Biochemist: What is the target, and where does the binder sit?

Structural biologist: It is a Streptomyces membrane dipeptidase, possibly just one domain. The site is a mostly helical surface with both hydrophobic and charged residues.

Biochemist: The target sequence is: VARRLAGASKAPVIISNTAAAALNPHPGNVPDEVLVALREANGLAMVTFDTARTGDSLHAVADHLDHVRAVAGPECVGLGAAFGAEPPGSRPTGLTDASGYPRLIAELLDRGWPESDLALLTWGNALRVVRDAEFTARRRSSPAGA

Our starting minibinder, of 73 residues, is: MSELSEAAEKLAEGAEEFQESPGKKGRRRAFAKLISAAFGLYQEGMESTDDPEEREELMELLEEAQDFIRRRS

Predicted starting complex, target first:
Amino acid sequence: VARRLAGASKAPVIISNTAAAALNPHPGNVPDEVLVALREANGLAMVTFDTARTGDSLHAVADHLDHVRAVAGPECVGLGAAFGAEPPGSRPTGLTDASGYPRLIAELLDRGWPESDLALLTWGNALRVVRDAEFTARRRSSPAGA
Amino acid sequence: MSELSEAAEKLAEGAEEFQESPGKKGRRRAFAKLISAAFGLYQEGMESTDDPEEREELMELLEEAQDFIRRRS
């Protein structure tokens, strides 16, 4: 009887409400070593719109997104901000409401982000992680652990 | 529900504008509008929808938008 190695899907690794420690050594920000690990695990680092994490400008947020994309890869970077979900005073200048999204997108286009990477950034990577989590949950509810 | 319907209409408007934009400047503006509408729909829908069928329909719509952009990138 042939035994198969247990190839269980791991739960997706998500770090939300974060930014790049290499640019700003905030205790909640992720060091490059963690970003590399996320890349290897097909995880997600979700950069937040929080001045304490990134600095107080749209350009500072774009700097952090550039860094995370470069280290973790374009499939492992996301946006963690939900307008209306965070205190209004914590958001960088230019990103206090939804009118800031087109300006951030334009800035990233100017920096050379492909359009497909911007769709991944804003929802595509997050949906992948949601789909992965749904798959993992179905495996956990089956009697595979026997 | 009507908020999700309004967001879906804005997404459809943005996709149409992006597909029909004739110049690089117009395309860039339409793209930013499309992405912003889709991101808004994602945030609102994923946070507020508890109905599994509505959630699945939302996810499929957003995955279709992702594929639409990929094909036109």

How do they meet?

Structural biologist: Binder helices 2 and 3 cover target I105, A119, W123 and L127, with salt bridges to target D110, E115 and R131. All the structures and binding outcomes here are predicted, not measured. Each mutant is compared with the parent sequence, meaning the best binder so far.

Biochemist: What does R27E+A38S+Q66R do?

Structural biologist: It underperforms badly in silico. No reliable complex emerges, so I can only infer why. R27E turns a salt-bridge partner of target E115 into a like charge, while the other mutations alter residues lying against target W123.

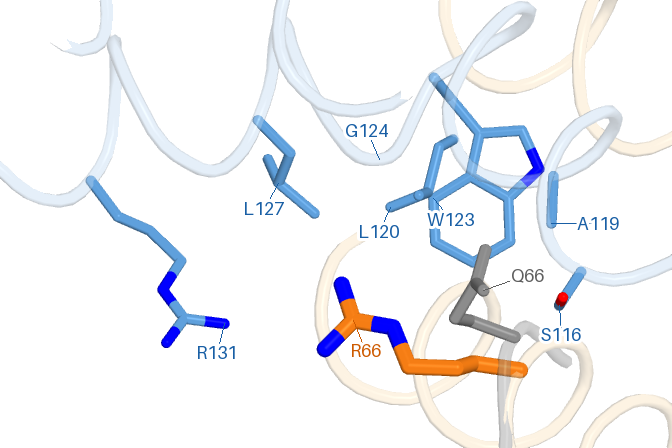
Q66R near target A119 and W123, with the old side chain gray, the new one orange and target residues blue. Only one of the repeated predictions is pictured each time, with dashes for its possible hydrogen bonds; a bond that most other predictions lack is treated as absent in the text.

Biochemist: And F31L+I35V, in helix 2?

Structural biologist: The predicted effect is negative. Leucine loses the phenylalanine's contacts with target I105 and L118, and valine no longer reaches target A119. Both side chains shrink together, so I cannot tell which change matters.

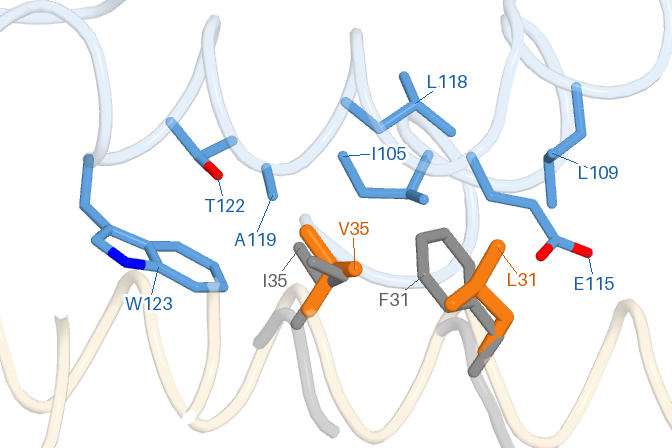
F31L and I35V beside target I105, L118 and A119.

Biochemist: How about S36T+E60V+I69M?

Structural biologist: It underperforms in silico. Positions 36 and 60 keep much the same contacts, but M69 leaves target E115 and W123, retaining only A119. Binder A32 also loses its packing, and Q43 its hydrogen bond to target Y101, suggesting a wider disturbance.

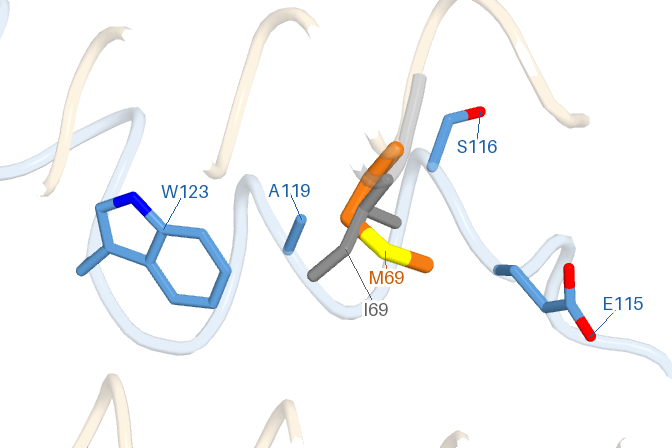
I69M with target E115, A119 and W123.

Biochemist: What happens with A7L+A38G?

Structural biologist: It outperforms in silico and becomes the parent sequence. Position 7, in helix 1, has no lasting target contact either way, and G38 only grazes target W123, where alanine packs. The contacts don't explain the gain, though losing the methyl might give the indole room.

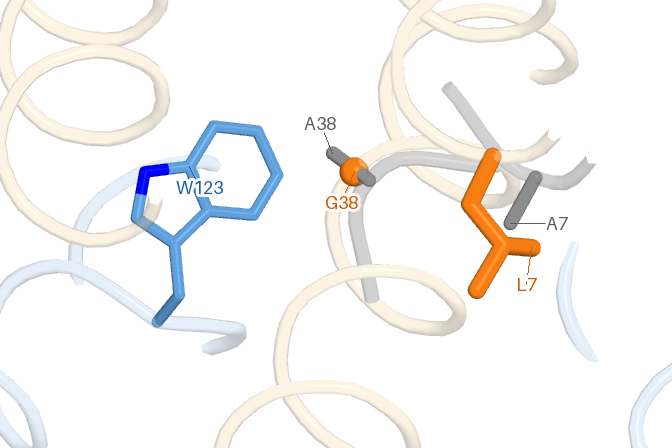
A7L and A38G, shown with target W123.

Biochemist: And M59D+I69N, in helix 3?

Structural biologist: The predicted effect is strongly negative, and the binder cannot be placed with confidence. In the parent sequence, M59 lies against target L127, V130 and R131, and I69 against target E115, A119 and W123. Short polar groups are probably costly to bury there.

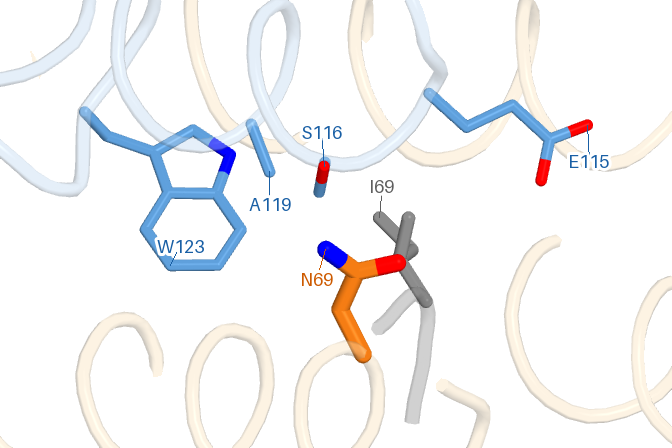
I69N near target E115, A119 and W123.

Biochemist: What about F18W+I35A+G45V?

Structural biologist: The predicted effect is positive, and all three carry forward. W18, in helix 1, still packs against target E115 and adds a hydrogen bond, which phenylalanine's ring cannot donate. A35 keeps only target I105, V45 makes no stable target contact, and binder S36 gains target Y101 while R28 loses target L109. The new bond may help, but it isn't tested alone.

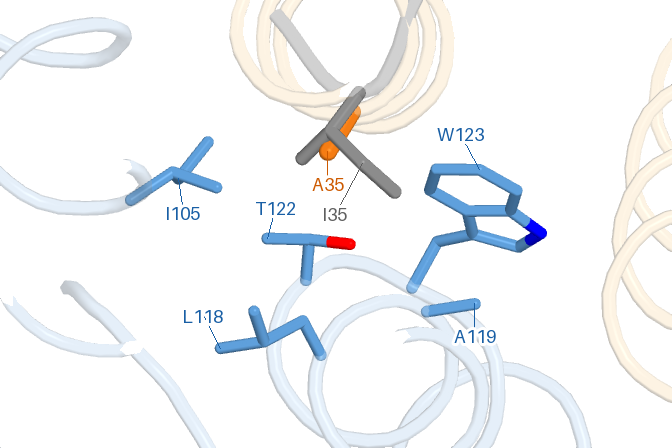
I35A among target I105, A119, T122 and W123.

Biochemist: How does Q66D+I69V fare?

Structural biologist: This mutant underperforms in silico. Position 66 only skims the target before and after, while V69 trades target W123 for S116. Valine may be too short for the indole, or aspartate may be unwelcome near nonpolar surface.

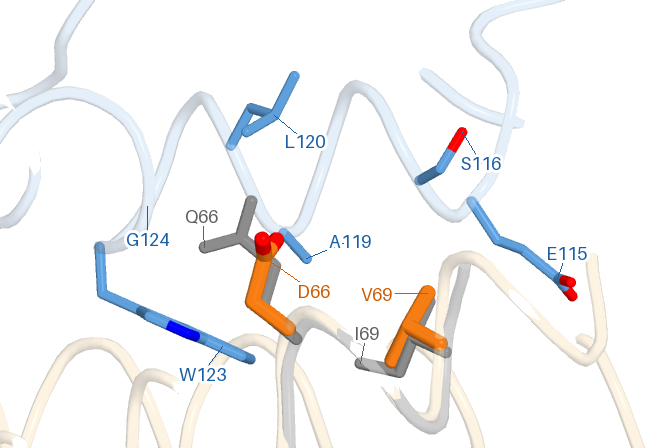
Q66D and I69V beside target S116, A119 and W123.

Biochemist: And L62F+I69V?

Structural biologist: It underperforms by a wide margin in silico. V69 makes the same trade, while F62 keeps leucine's packing against target W123 and L127 and its backbone hydrogen bond to W123. The contacts don't account for the larger drop, though a rigid ring may fit awkwardly.

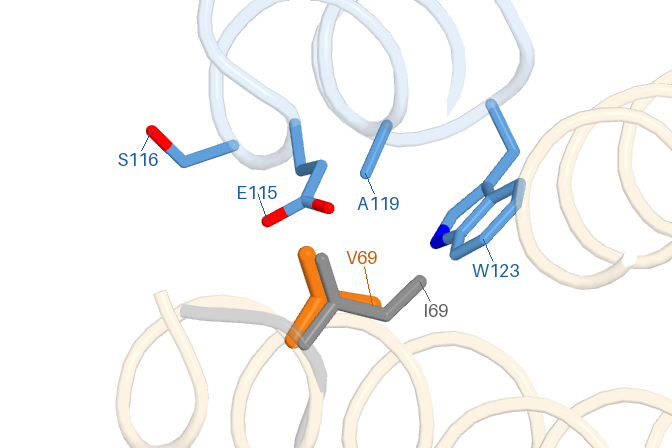
I69V with target E115, S116, A119 and W123.

Biochemist: What does R27K+F31Q+A35N do?

Structural biologist: It has a large negative predicted effect. K27 loses the salt bridge to target E115, binder W18 loses its hydrogen bond there, and Q31 gives up target I105 and L118. N35 hydrogen-bonds to target T122 and the L118 backbone, apparently without repaying those losses.

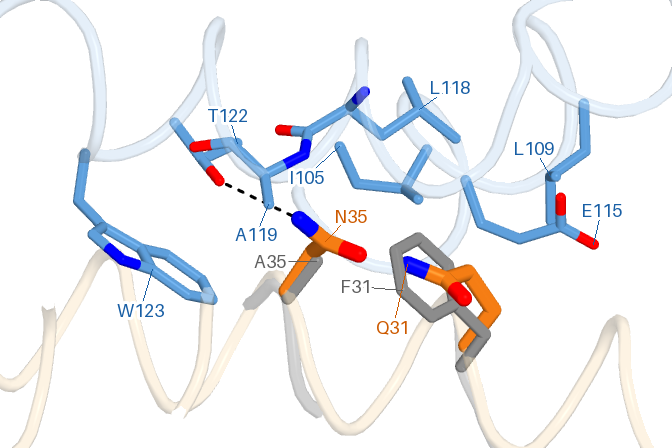
F31Q and A35N among target I105, L118 and T122.

Biochemist: How about F39V+S73D?

Structural biologist: The predicted effect is negative. V39 keeps target Y101 and T122 but falls short of L79, while the terminal D73 gains a hydrogen bond to target S116. Binder M46 and L62 also lose packing. My inference is that position 39 benefits from phenylalanine's reach.

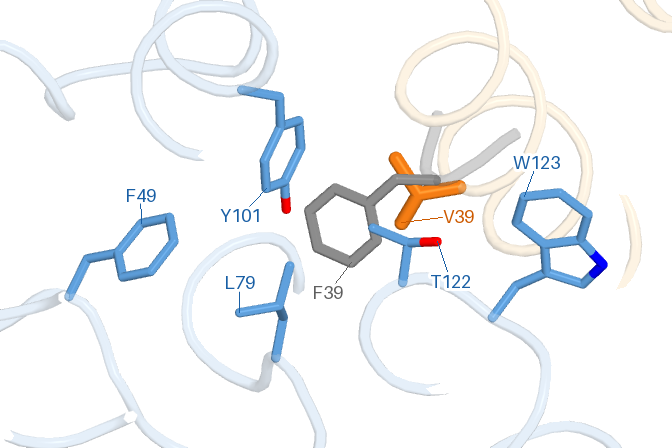
F39V near target L79, Y101 and T122.

Biochemist: And G40I+Y42F?

Structural biologist: This pair outperforms in silico, giving the new parent sequence. I40 rests against target Y101, where glycine offers no side chain. F42 keeps target W123, A126 and L127 and adds A82. Both mutations make helix 2 more hydrophobic, which plausibly suits this patch, though neither can take sole credit.

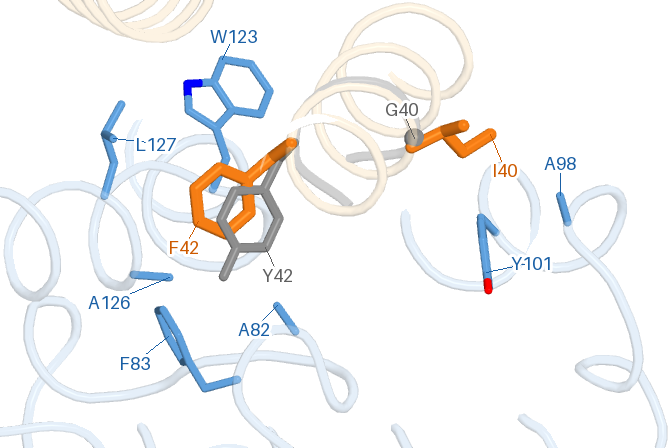
G40I and Y42F with target A82, Y101, W123 and L127.

Biochemist: What happens with R27N+F31W?

Structural biologist: It underperforms in silico. Target E115 loses both its salt bridge from position 27 and its hydrogen bond from binder W18. The larger W31 exchanges target I105 for A119. Depriving that glutamate of partners is a plausible cause.

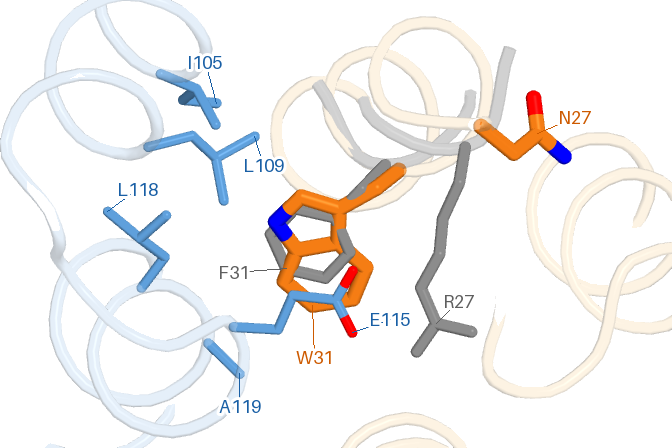
R27N and F31W beside target I105, E115 and A119.

Biochemist: And F31K+G38I+F42I?

Structural biologist: The predicted effect is strongly negative, with no trustworthy binding arrangement. Presumably K31 brings charge to target I105 and L118, I38 crowds target W123, or I42 misses the aromatic ring's broad packing.

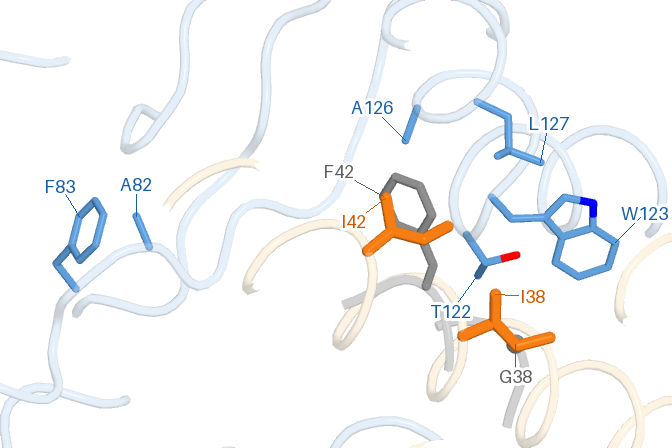
G38I and F42I near target A82, W123 and L127.

Biochemist: What about R28Y+G38E?

Structural biologist: It underperforms severely in silico, and the binder's placement is again uncertain. Tyrosine cannot replace R28's salt bridge to target D110, and glutamate would put bulk and charge beside target W123. Either could be responsible.

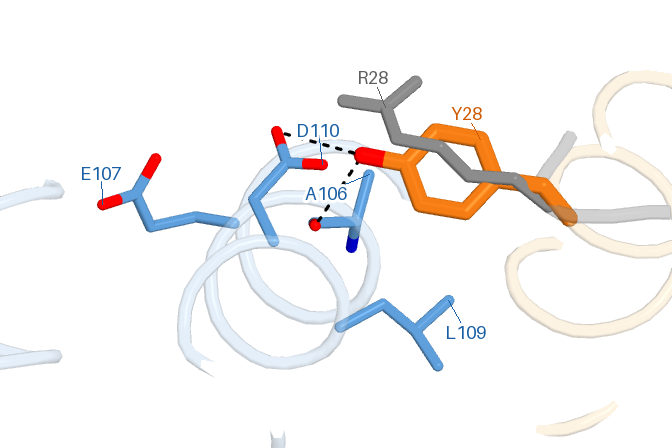
R28Y with target A106, L109 and D110.

Biochemist: How does R28Q+S36A+R55Y fare?

Structural biologist: The predicted effect is neutral, so the parent sequence stays. Q28 gives up target A106 and the D110 salt bridge for packing against L109. A36 retains target Y101 and P102, and Y55 gains packing and a hydrogen bond with target E134. The bridge may be dispensable, or the gains may offset it.

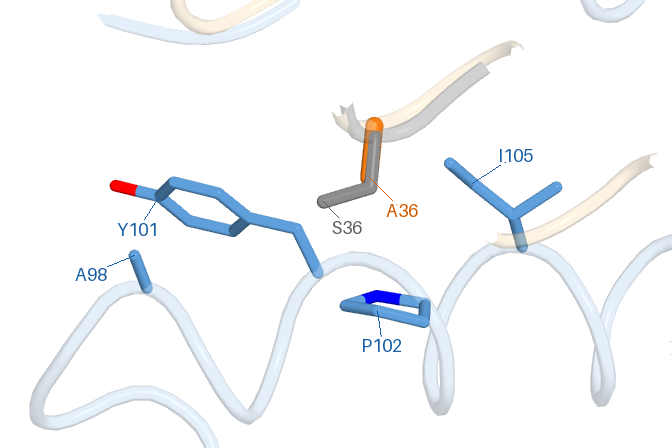
S36A beside target Y101 and P102.

Biochemist: And S36E+Q66H?

Structural biologist: That mutant underperforms in silico. E36 still meets target Y101 and P102, and H66 extends from target W123 to A119 and L120. However, binder F31 loses target L109, and F39 loses target F49. Those losses, or a carboxylate against nonpolar rings, might outweigh the added packing.

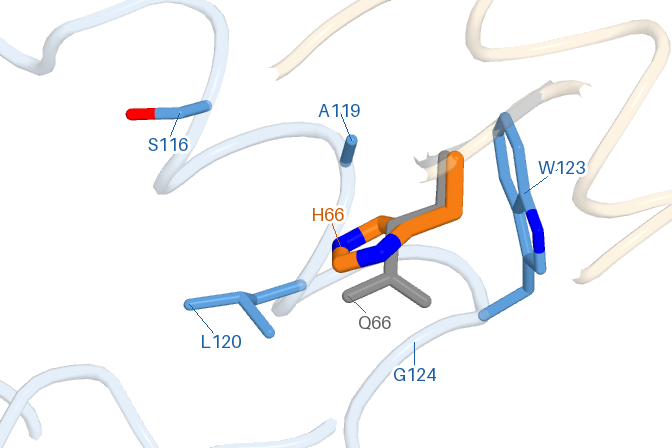
Q66H near target A119, L120 and W123.

Biochemist: What does W18Y+M59L do?

Structural biologist: It roughly matches the parent sequence in silico and isn't kept. Tyrosine, also an aromatic donor, preserves the hydrogen bond to target E115. L59 holds target L127 and R131 but loses V130, which binder M46 picks up. Both mutations seem to conserve the useful chemistry.

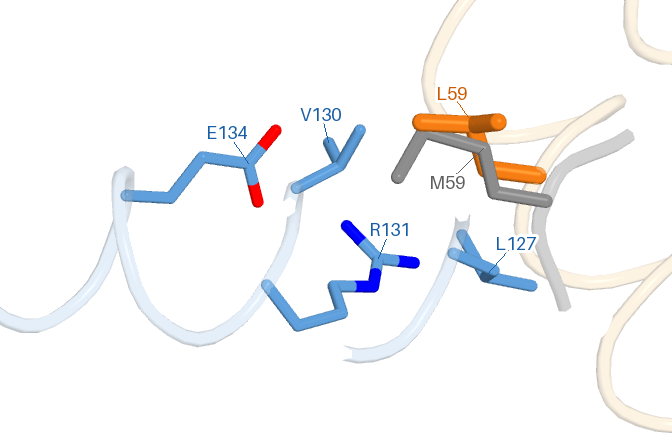
M59L with target L127, V130 and R131.

Biochemist: How about F31M+L34Y?

Structural biologist: There is little predicted change, and the parent sequence stands. M31 keeps target L109 and E115 but loses I105 and L118, while Y34, like leucine, only brushes target W123. Since L31 loses the same contacts, that loss alone may not explain the F31L+I35V result.

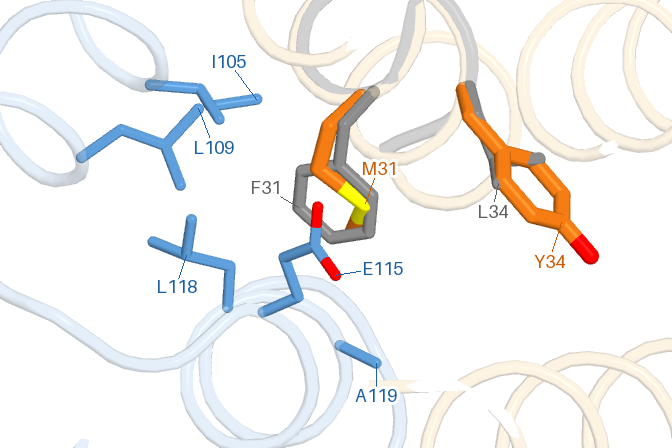
F31M and L34Y near target I105, L109, E115 and L118.

Biochemist: And Q43H+L62P?

Structural biologist: The predicted effect is large and negative. Position 43 remains peripheral, but P62 loses both the packing and the backbone hydrogen bond with target W123. Nearby binder M59 and E63 lose contacts too, consistent with proline distorting helix 3.

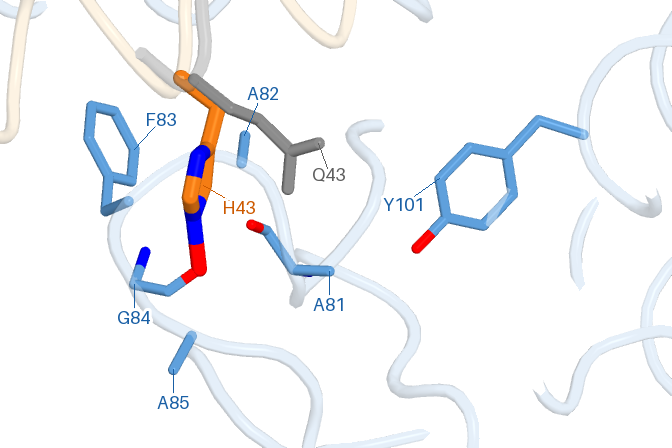
Q43H beside target A81, F83 and Y101.

Biochemist: Which design is best overall?

Structural biologist: The one carrying A7L+F18W+I35A+A38G+G40I+Y42F+G45V. It far outperforms the start in silico, with a confidently predicted interface. Its sequence is: MSELSELAEKLAEGAEEWQESPGKKGRRRAFAKLASAGFILFQEVMESTDDPEEREELMELLEEAQDFIRRRS

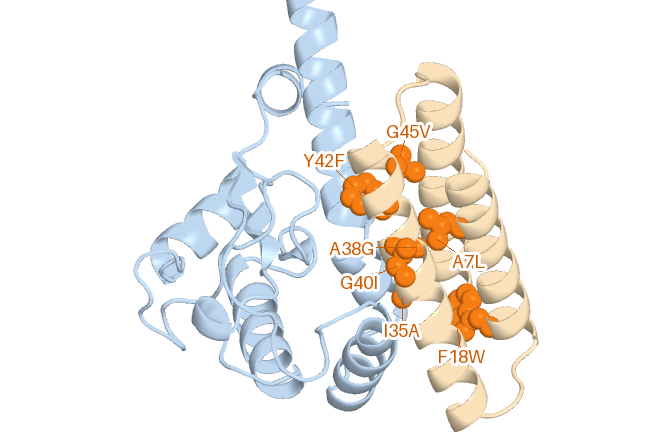
The whole final complex, with the target pale blue, the binder pale orange and side chains that differ from the start as orange spheres.

Biochemist: So what does this target want from a binder?

Structural biologist: The mutations come in groups, so single-position preferences are inferences. The predictions favor a hydrophobic face on helix 2: phenylalanine or perhaps methionine at 31 by target L109, F39 and I40 around target Y101, and F42 against target W123 and L127. Between them, they favor small residues, alanine at 35 and glycine at 38. On helix 3, they favor L62 and I69 against target W123, and methionine or leucine at 59.

At the rim, they favor R27 and an aromatic hydrogen-bond donor at 18 for target E115. Binder E56 and E63 keep their salt bridges to target R131 but go untested, while R28 looks replaceable. The predictions argue against charged or strongly polar residues at 31, 59 and 69, glutamate at 36, bulk at 38, and phenylalanine or proline at 62.